The target is Immunity protein 21 of a polymorphic toxin system, from Pseudomonas.

Target sequence: MSRFKISPWLSSSGGPLVVIGDGLAGMWRGLDGDPSDYHRACQIDDYAGRLEGVDGDILVLGDEPLDTAIATADDALLIIRWICAPSEAEVLAQLERLELGSLTPIERLSIDWSSDALVLFDGVDWFDPQACLRLQLLSPHSEVSTFRYQPTPDTALLIHQIVPRQRAHPVLRSAGAQG

Starting binder: HDDPRSGTPETYRSRRELRRLLRELHYELLILLRAARRGSMDREEAEELIARYKAQIRAARQALRRSSDFGTSQEDRIDRLEAIEAEIRDLLSE

Predicted starting complex, target first:
């Protein structure tokens, strides 16, 4: 009984992968154009950075081209990136022990997606629905926190946790109920 | 003079700078490859650029191997850059 459901792993061709709302993905032109969308993505130095799209933000998985998968649990939606590990079995075993609450994020950003249905694919190319990973959100407004998880000297992952941003309770009510 | 050391701020910055260089080099090689496939570059200019990129790839591999912390993903990345460089040379030799 695995804690996480894991997607297939998507490899990078050498540059950044991108995460885009499903309806916007068809406008991603990869290497085409001047400046191209891919060139804009290549300027991101962060592990996870934001680009502005037409109707919403685009997440760029930057810095390092790593094999990437989606890990989903009851209350967690993670993008996991393979820095190093002796095997996938070791990665899965260490994810079972993951407690993000005990880690300090190394990066955080707010992101407003164009949709709650997202696709993750290699930014060098035009979007191909046969060559992507899919994520489903409850809300198009997220906070993305990045963690380096290194449970052993030989096993390290980057983890991007996506959570809904607008869960704040209304804290003030009008005191004037007259009217 | 100062060697990169695992886990120090200076070592971390040097690794990030190397990864940024590799990312930029990948983009530049892809643009050159596209121009070579279209036959839209002056041959002498293309050969000068590819020689410069080859030197940068070599320097990047040497820097990577002086650091004991890099995994196989960066070696694979450099192998891909070399493959692109070789394809460009083949196109220029036609």
């Amino acid at each position: 009984m695995s804690r996480f459901k894991i997607s297939p792993w998507l490899s990078s061709s050498g540059g950044p992968l991108v995460v885009i709302g499903d309806g916007l993905a068809g406008m991603w032109r990869g290497l085409d154009g001047d400046p191209s969308d891919y060139h804009r993505a290549c300027q991101i130095d962060d592990y996870a950075g934001r680009l502005e799209g037409v109707d919403g933000d685009i997440l760029v998985l930057g810095d390092e081209p790593l094999d990437t998968a989606i890990a989903t649990a009851d209350d967690a939606l993670l993008i996991i990136r393979w820095i190093c590990a002796p095997s996938e079995a070791e990665v899965l075993a260490q994810l079972e022990r993951l407690e993000l609450g005990s880690l300090t994020p190394i990066e955080r950003l707010s992101i407003d997606w164009s949709s709650d249905a997202l696709v993750l694919f290699d930014g060098v190319d035009w979007f191909d629905p046969q060559a992507c990973l899919r994520l489903q959100l409850l809300s198009p407004h997220s906070e993305v926190s990045t963690f380096r998880y290194q449970p052993t000297p030989d096993t390290a992952l980057l983890i991007h946790q996506i959570v809904p941003r607008q869960r704040a309770h209304p804290v003030l009510r009008s005191a004037g109920a007259q009217g | 003079h100062d060697d990169p050391r695992s886990g120090t701020p200076e070592t971390y910055r040097s690794r990030r700078e190397l990864r940024r260089l590799l990312r930029e080099l990948h983009y530049e090689l892809l643009i050159l490859l596209r121009a070579a496939r279209r036959g839209s570059m002056d041959r002498e200019e293309a050969e000068e650029l590819i020689a410069r990129y080859k030197a940068q790839i070599r320097a990047a591999r040497q820097a990577l191997r002086r650091s004991s912390d890099f995994g196989t993903s960066q070696e694979d990345r450099i192998d891909r850059l070399e493959a692109i460089e070789a394809e460009i040379r083949d196109l220029l030799s036609e």

All structures and binding effects described here are predicted by computation, and none has been measured in a laboratory.

## Round 1: R16K/R23H

The baseline, meaning the best design so far, is initially the starting binder. In its first helix, Arg16 hydrogen-bonds to the backbone of target Asp45 and forms a salt bridge with Glu107, while Arg23 bonds to the backbone of target Cys42 and pairs with Asp45.

For R16K/R23H, the predicted call is weaker binding than the baseline. The variant cannot be placed reliably on the target. Lysine has fewer hydrogen-bond donors than arginine, and histidine is shorter and mostly neutral, so either change could be responsible.

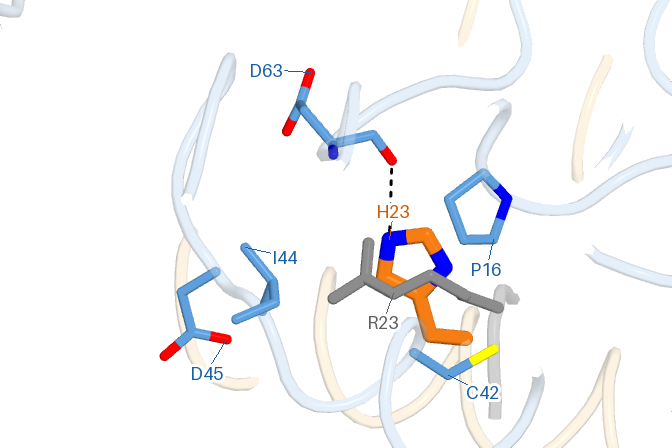
R23H beside target Cys42, Asp45 and Asp63, with the old side chain gray, the new one orange and target residues blue. Here and below, any dashes link polar atoms that lie close in one sampled model; the text counts only contacts that most of the models share.

## Round 2: H26S

Binder His26, in helix 1, rests against Gly14 in a target loop.

The H26S variant is predicted to bind far less tightly than the baseline. No dependable binding position emerges. Glycine leaves the backbone exposed, and a flat ring may cover it in a way that small serine cannot.

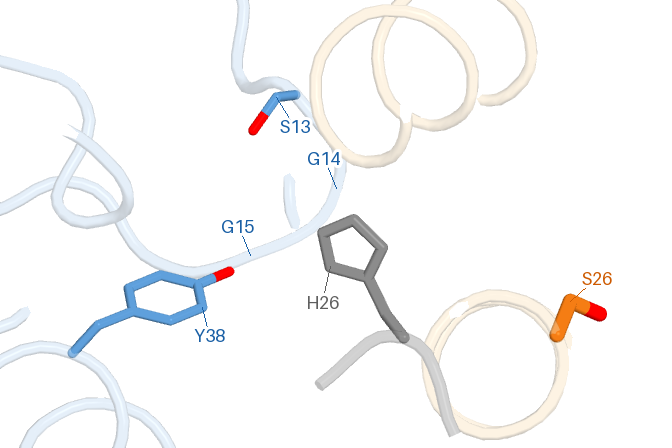
H26S laid onto the earlier design's pose, near target Ser13, Gly14, Gly15 and Tyr38.

## Round 3: R77Y

In helix 3, binder Arg77 hydrogen-bonds to the backbone of target Gly14 and lies against Pro65.

When R77Y is introduced, predicted binding is essentially unchanged, and the baseline stays. Tyrosine keeps both contacts and also leans on Gly14. Elsewhere, binder Gln74 gains a hydrogen bond to target Glu64, and binder Arg80 loses its packing against target Ser13. Reach and a hydrogen-bonding tip seem to suffice here, even without charge.

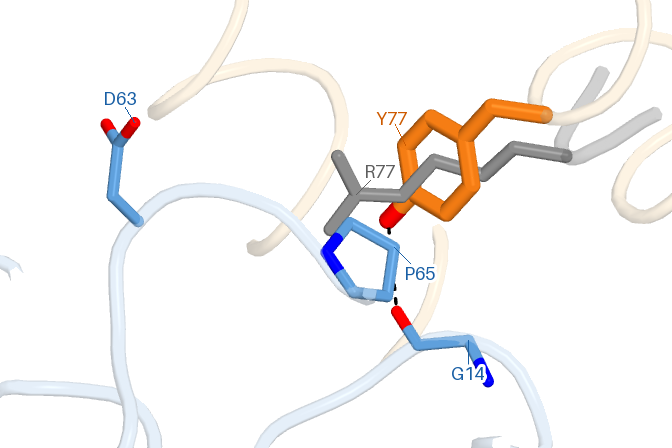
R77Y with target Gly14, Asp63 and Pro65.

## Round 4: R20E

Binder Arg20, in helix 1, only grazes target Asp45.

R20E is expected to bind more weakly than the baseline. The binder shifts to a different pose, in which Glu20 has no consistent target contact. A negative charge near Asp45 is plausibly repelled, which would explain why so peripheral a residue matters.

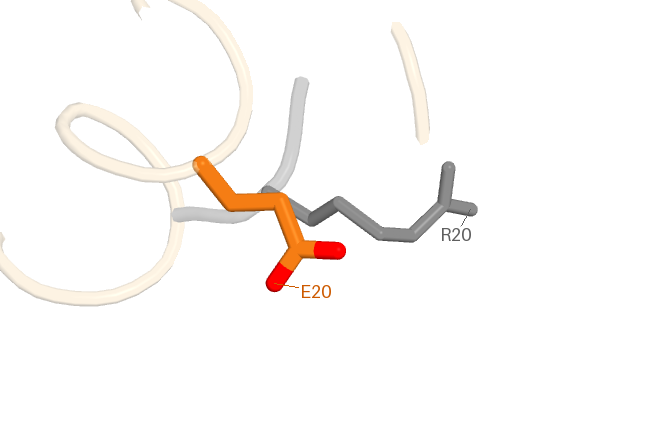
R20E with the old binder laid onto the new pose, where no target residue is close enough to be drawn.

## Round 5: L30A/R77K

Binder Leu30, in helix 1, brushes target Leu31, Tyr38 and Val124. Binder Arg77 meets target Gly14 and Pro65.

L30A/R77K is computed to destabilize the complex severely. The binder's placement becomes uncertain. Alanine may leave a gap beside the hydrophobic residues, or lysine may miss the contacts that arginine and tyrosine both make; the effects cannot be separated.

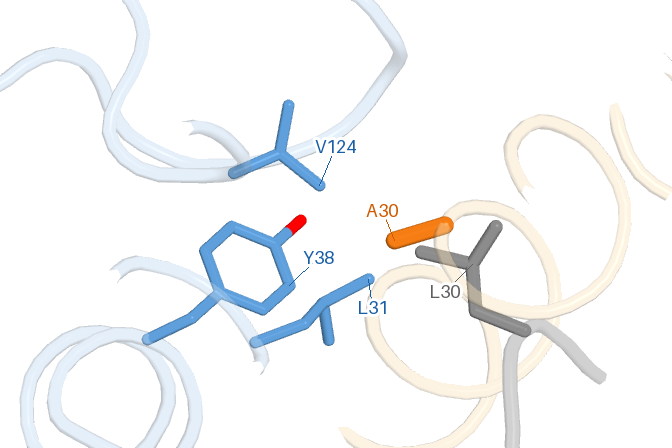
L30A with target Leu31, Tyr38 and Val124.

## Round 6: R34Y

Binder Arg34, in helix 1, hydrogen-bonds to the backbone of target Leu31 and forms a salt bridge with Asp32.

The prediction for R34Y is weakened binding relative to the baseline. Tyrosine trades both interactions for packing against target Leu31 and Val124. Binder Tyr27 leaves target Leu31, touches Cys42 and hydrogen-bonds to His39, and binder Gln74 bonds to target Glu64. These gains apparently do not repay the lost charge pair.

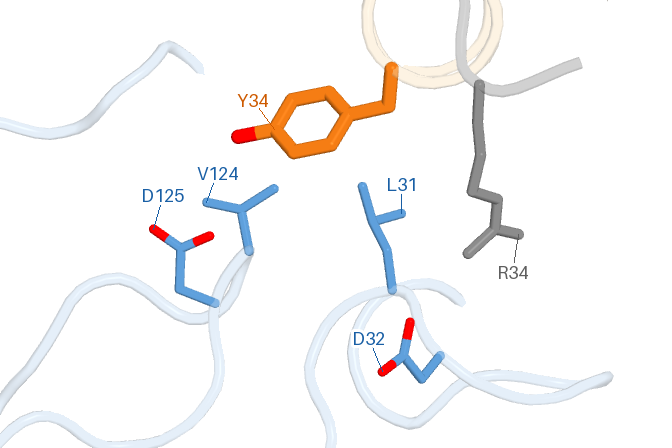
R34Y with target Leu31, Asp32, Val124 and Asp125.

## Round 7: R80L

In helix 3, binder Arg80 lies along target Ser13 and hydrogen-bonds to its backbone.

The R80L variant is modelled as binding much less tightly than the baseline. It finds no convincing position on the target. Leucine is shorter and its side chain cannot hydrogen-bond, which probably suits this serine-rich loop poorly.

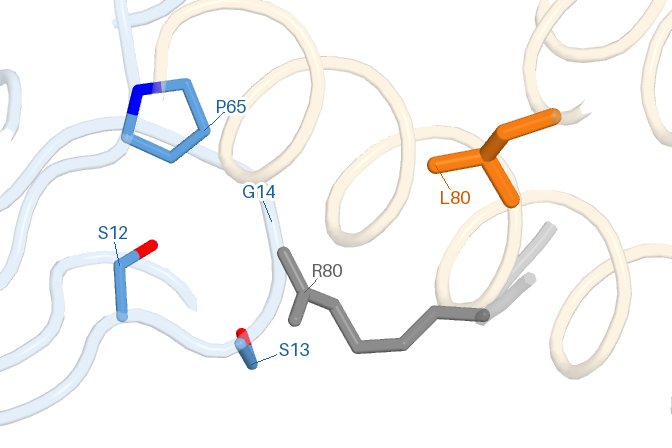
R80L laid onto the earlier design's pose, near target Ser12, Ser13, Gly14 and Pro65.

## Round 8: R23Q

This time binder Arg23, which engages the target's Cys42 backbone and Asp45 side chain, changes alone.

With R23Q in the baseline, predicted binding is weakened. Glutamine keeps the backbone bond and nestles against Cys42, but the salt bridge is gone. Binder Gln74 gains a bond to target Glu64, while binder Arg15 comes close to the like-charged target Arg148. The positive charge at 23 therefore seems to matter beyond the hydrogen bond.

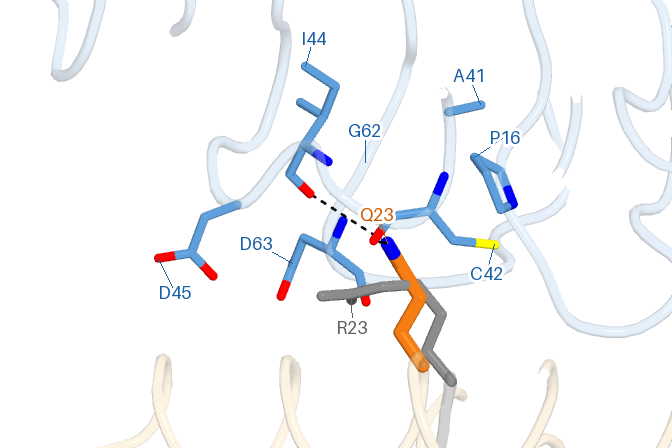
R23Q among target residues including Cys42, Ile44, Asp45 and Asp63.

## Round 9: Q74N

Binder Gln74, in helix 3, makes only glancing contact with target Glu64 and Pro65.

Q74N is expected to bind on par with the baseline, which is kept. The shorter asparagine has no lasting target contact. Binder Arg77 also loses its bond to target Gly14, and binder Arg80 its packing against target Ser13. The glutamine appears to contribute little.

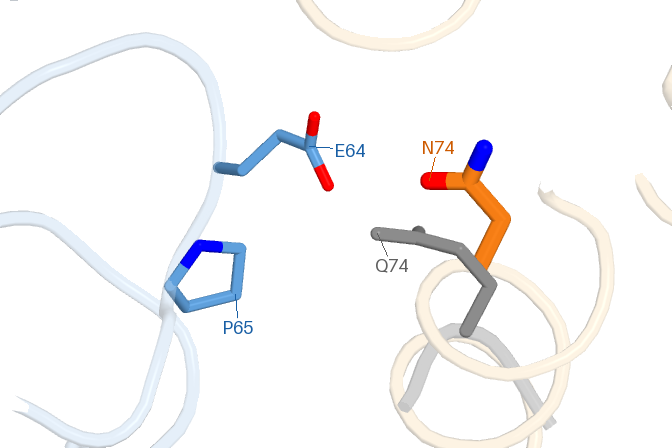
Q74N with target Glu64 and Pro65.

## Round 10: R19E

Binder Arg19, in helix 1, lies across target Asp63 and Glu64 and forms a salt bridge with Asp63.

R19E strongly destabilizes the modelled complex. No trustworthy arrangement of the two proteins is found. Glutamate would face two acidic side chains, making repulsion the likely cause.

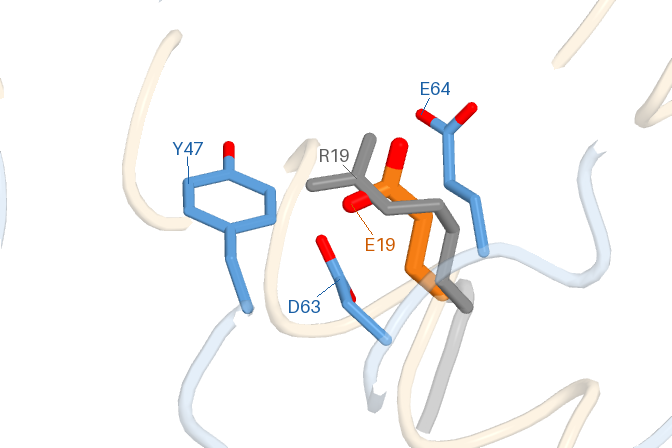
R19E with target Tyr47, Asp63 and Glu64.

## Round 11: H26L

Binder His26, which covers target Gly14, now becomes leucine.

The computed verdict on H26L is far weaker binding than the baseline. Again the binder cannot be positioned with confidence. Since neither small, polar serine nor larger, hydrophobic leucine substitutes, the site probably depends on histidine's flat shape, its ring nitrogens or both.

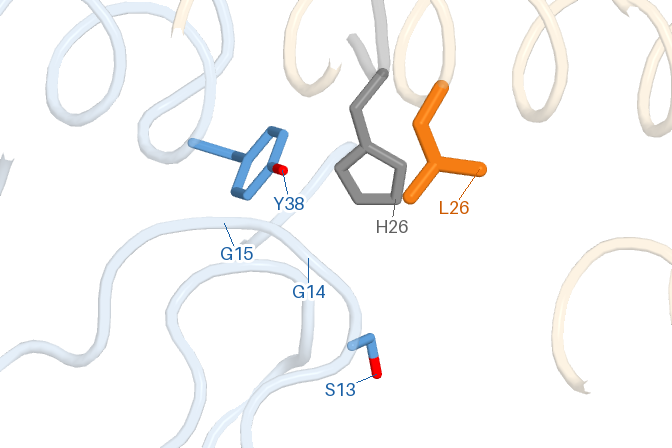
H26L with target Ser13, Gly14, Gly15 and Tyr38.

## Round 12: R23E/R34A

Binder Arg23 and Arg34 form salt bridges with target Asp45 and Asp32, and bond to the target backbone at Cys42 and Leu31, respectively.

The R23E/R34A variant is predicted to bind far less tightly than the baseline. Its position on the target is unresolved. Both charge pairs are removed and an acid is placed near Asp45. This fits rounds 6 and 8, though each change's share is unknown.

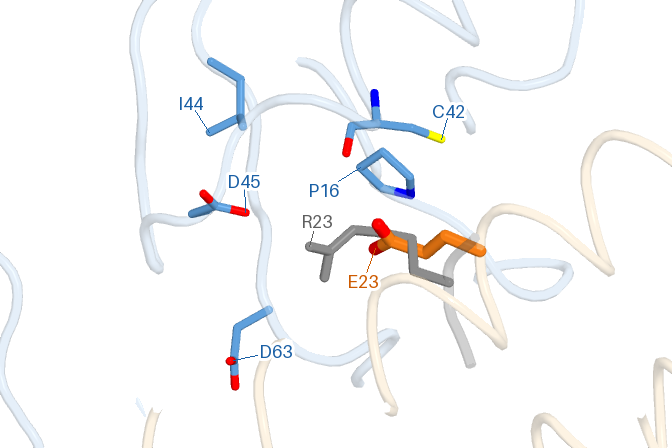
R23E with target Pro16, Cys42, Ile44, Asp45 and Asp63.

## Round 13: R34K

Lysine replaces binder Arg34, the partner of the target's Asp32 side chain and Leu31 backbone.

Introducing R34K leaves predicted binding about the same, so the baseline stands. Lysine keeps the salt bridge without the backbone bond, and binder Gln74 gains a bond to target Glu64. Set against tyrosine, this suggests that charge is the main requirement at 34.

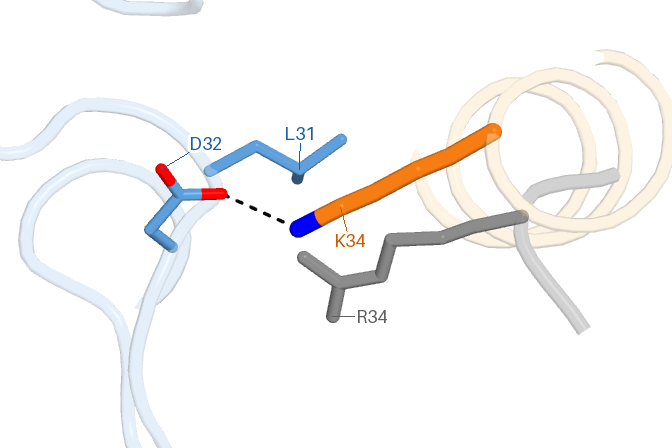
R34K with target Leu31 and Asp32.

## Round 14: Y27M

Binder Tyr27, in helix 1, sits against target Leu31 and the helical residues Tyr38 and His39.

Y27M is expected to show much weaker binding than the baseline. The model gives no credible docking arrangement. Methionine is hydrophobic but slim and flexible, and probably cannot replace a broad, rigid ring here.

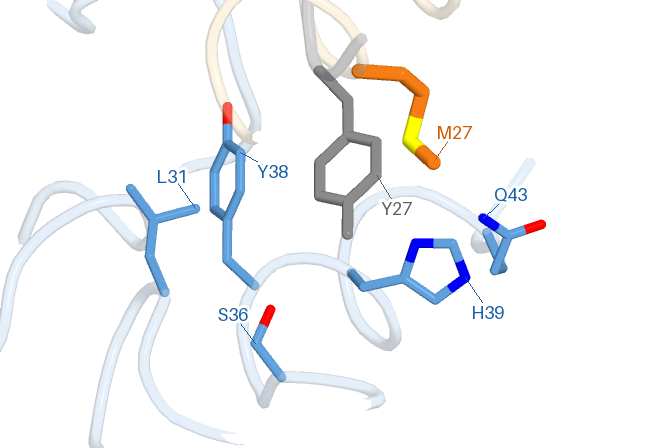
Y27M with target Leu31, Ser36, Tyr38, His39 and Gln43.

## Round 15: R19F/Q74A

Binder Arg19 rests on target Asp63 and Glu64, pairing with the former. Binder Gln74 skims target Glu64 and Pro65.

R19F/Q74A is predicted to stabilize the complex and becomes the baseline. Phe19 still covers Asp63 and Glu64, while binder Arg15 now forms salt bridges with both. Ala74 just reaches Glu64, and binder Arg16 gains packing against target Asp45. Binder Arg34 loses its bond to the target backbone, and binder Arg80 its packing against target Ser13.

A plausible reading is that the ring supplies surface while Arg15 takes over the charge pairing. Neither change is tested alone, so the credit cannot be assigned.

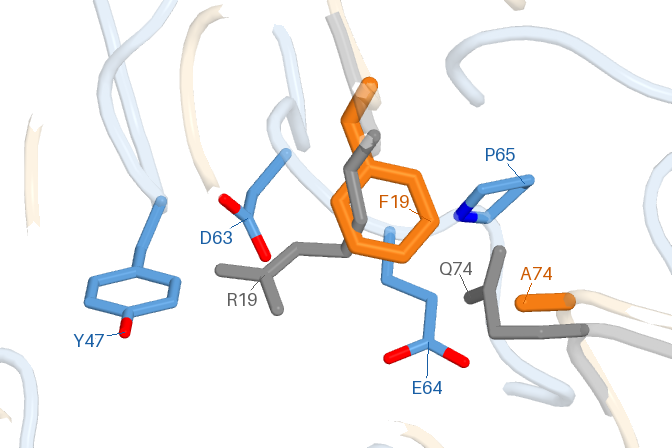
R19F/Q74A with target Tyr47, Asp63, Glu64 and Pro65.

## Round 16: R80L

In the new baseline, binder Arg80 hydrogen-bonds to the backbone of target Ser12.

Here the predicted call for R80L is far weaker binding. As in round 7, no reliable placement results. The same outcome in two backgrounds suggests that this loop needs a long hydrogen-bond donor, whichever serine accepts the bond.

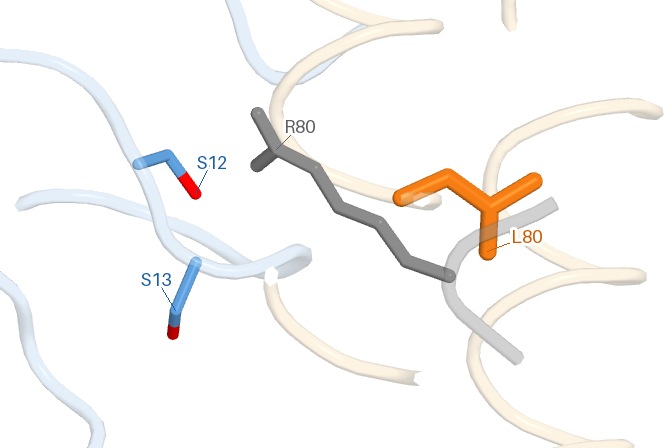
R80L laid onto the earlier design's pose, near target Ser12 and Ser13.

## Round 17: F19W

Binder Phe19 lies over target Asp63 and Glu64.

The F19W variant is computed to bind more tightly than the baseline and replaces it. Tryptophan keeps both contacts and extends to target Pro65, while binder Arg16 shows a salt bridge with target Glu107. The larger ring likely covers more of the loop, and proline is a good partner for an aromatic face.

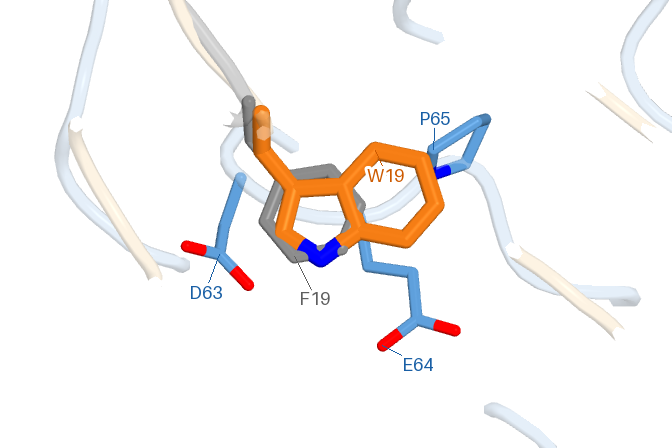
F19W with target Asp63, Glu64 and Pro65.

## Round 18: Y27F

Binder Tyr27 presses against target Leu31, Tyr38 and His39. Phenylalanine differs only in lacking the hydroxyl.

When Y27F is introduced, predicted binding improves, and the change is kept. Phe27 retains all three contacts and adds target Ser36. Together with the methionine result, this points to the ring as the useful part. The hydroxyl, with no target hydrogen bond in the baseline, may have been costly to bury.

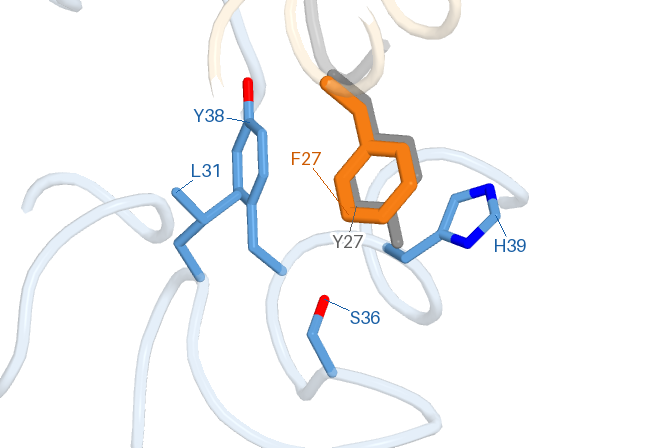
Y27F with target Leu31, Ser36, Tyr38 and His39.

## The resulting design

The best design overall carries R19W/Y27F/Q74A. It is predicted to bind far better than the starting binder, with a confidently modelled interface.

Final binder: HDDPRSGTPETYRSRRELWRLLRELHFELLILLRAARRGSMDREEAEELIARYKAQIRAARQALRRSSDFGTSAEDRIDRLEAIEAEIRDLLSE

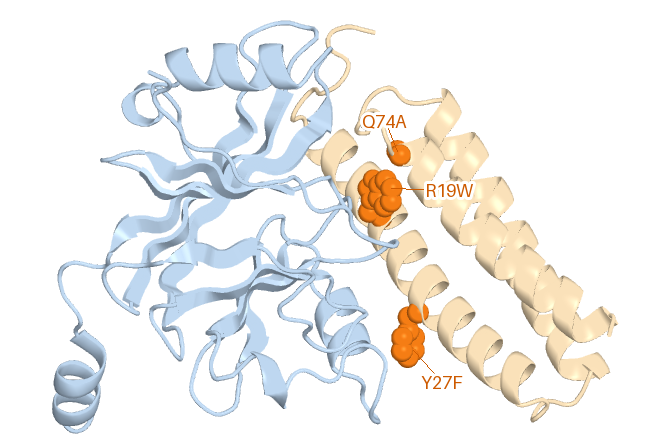
The whole final complex, with the target pale blue, the binder pale orange and side chains that differ from the start as orange spheres.

## What this target wants

The predictions favor a first helix that combines rings with positive charges. At binder position 19, tryptophan does best of the residues tried, covering target Asp63, Glu64 and Pro65 while binder Arg15 pairs with the two acids. At 27, phenylalanine is preferred against target Leu31, Ser36, Tyr38 and His39. Histidine is favored at 26, where it finally covers target Gly14 and hydrogen-bonds to Tyr38.

Arginine is favored at binder positions 20 and 23, both paired with target Asp45 in the final model. Arg23 also bonds to the target backbone at Cys42, Ile44 and Asp63. At 34, either arginine or lysine can serve target Asp32.

In helix 3, the predictions favor Arg80 reaching the backbone of the target's serine loop. Position 77, beside target Pro65, accepted tyrosine in the starting binder, though its arginine pairs with target Asp67 in the final model. Position 74 appears to need no polar side chain.

Other contacts in the final model lack a separate test. Binder Leu30 and Ile31 touch target Leu31, binder Arg16 rests on target Asp45, and binder Glu24 bonds to target His39 and Gln43. In a binder loop, Gly71 meets target Glu64, and Thr72 meets target Ile83 and Cys84.

The predictions argue against acidic side chains facing target Asp45, Asp63 or Glu64. On the binder, they also disfavor losing the positive charge at 23 or 34, giving up the rings at 26 or 27, and placing leucine at 80.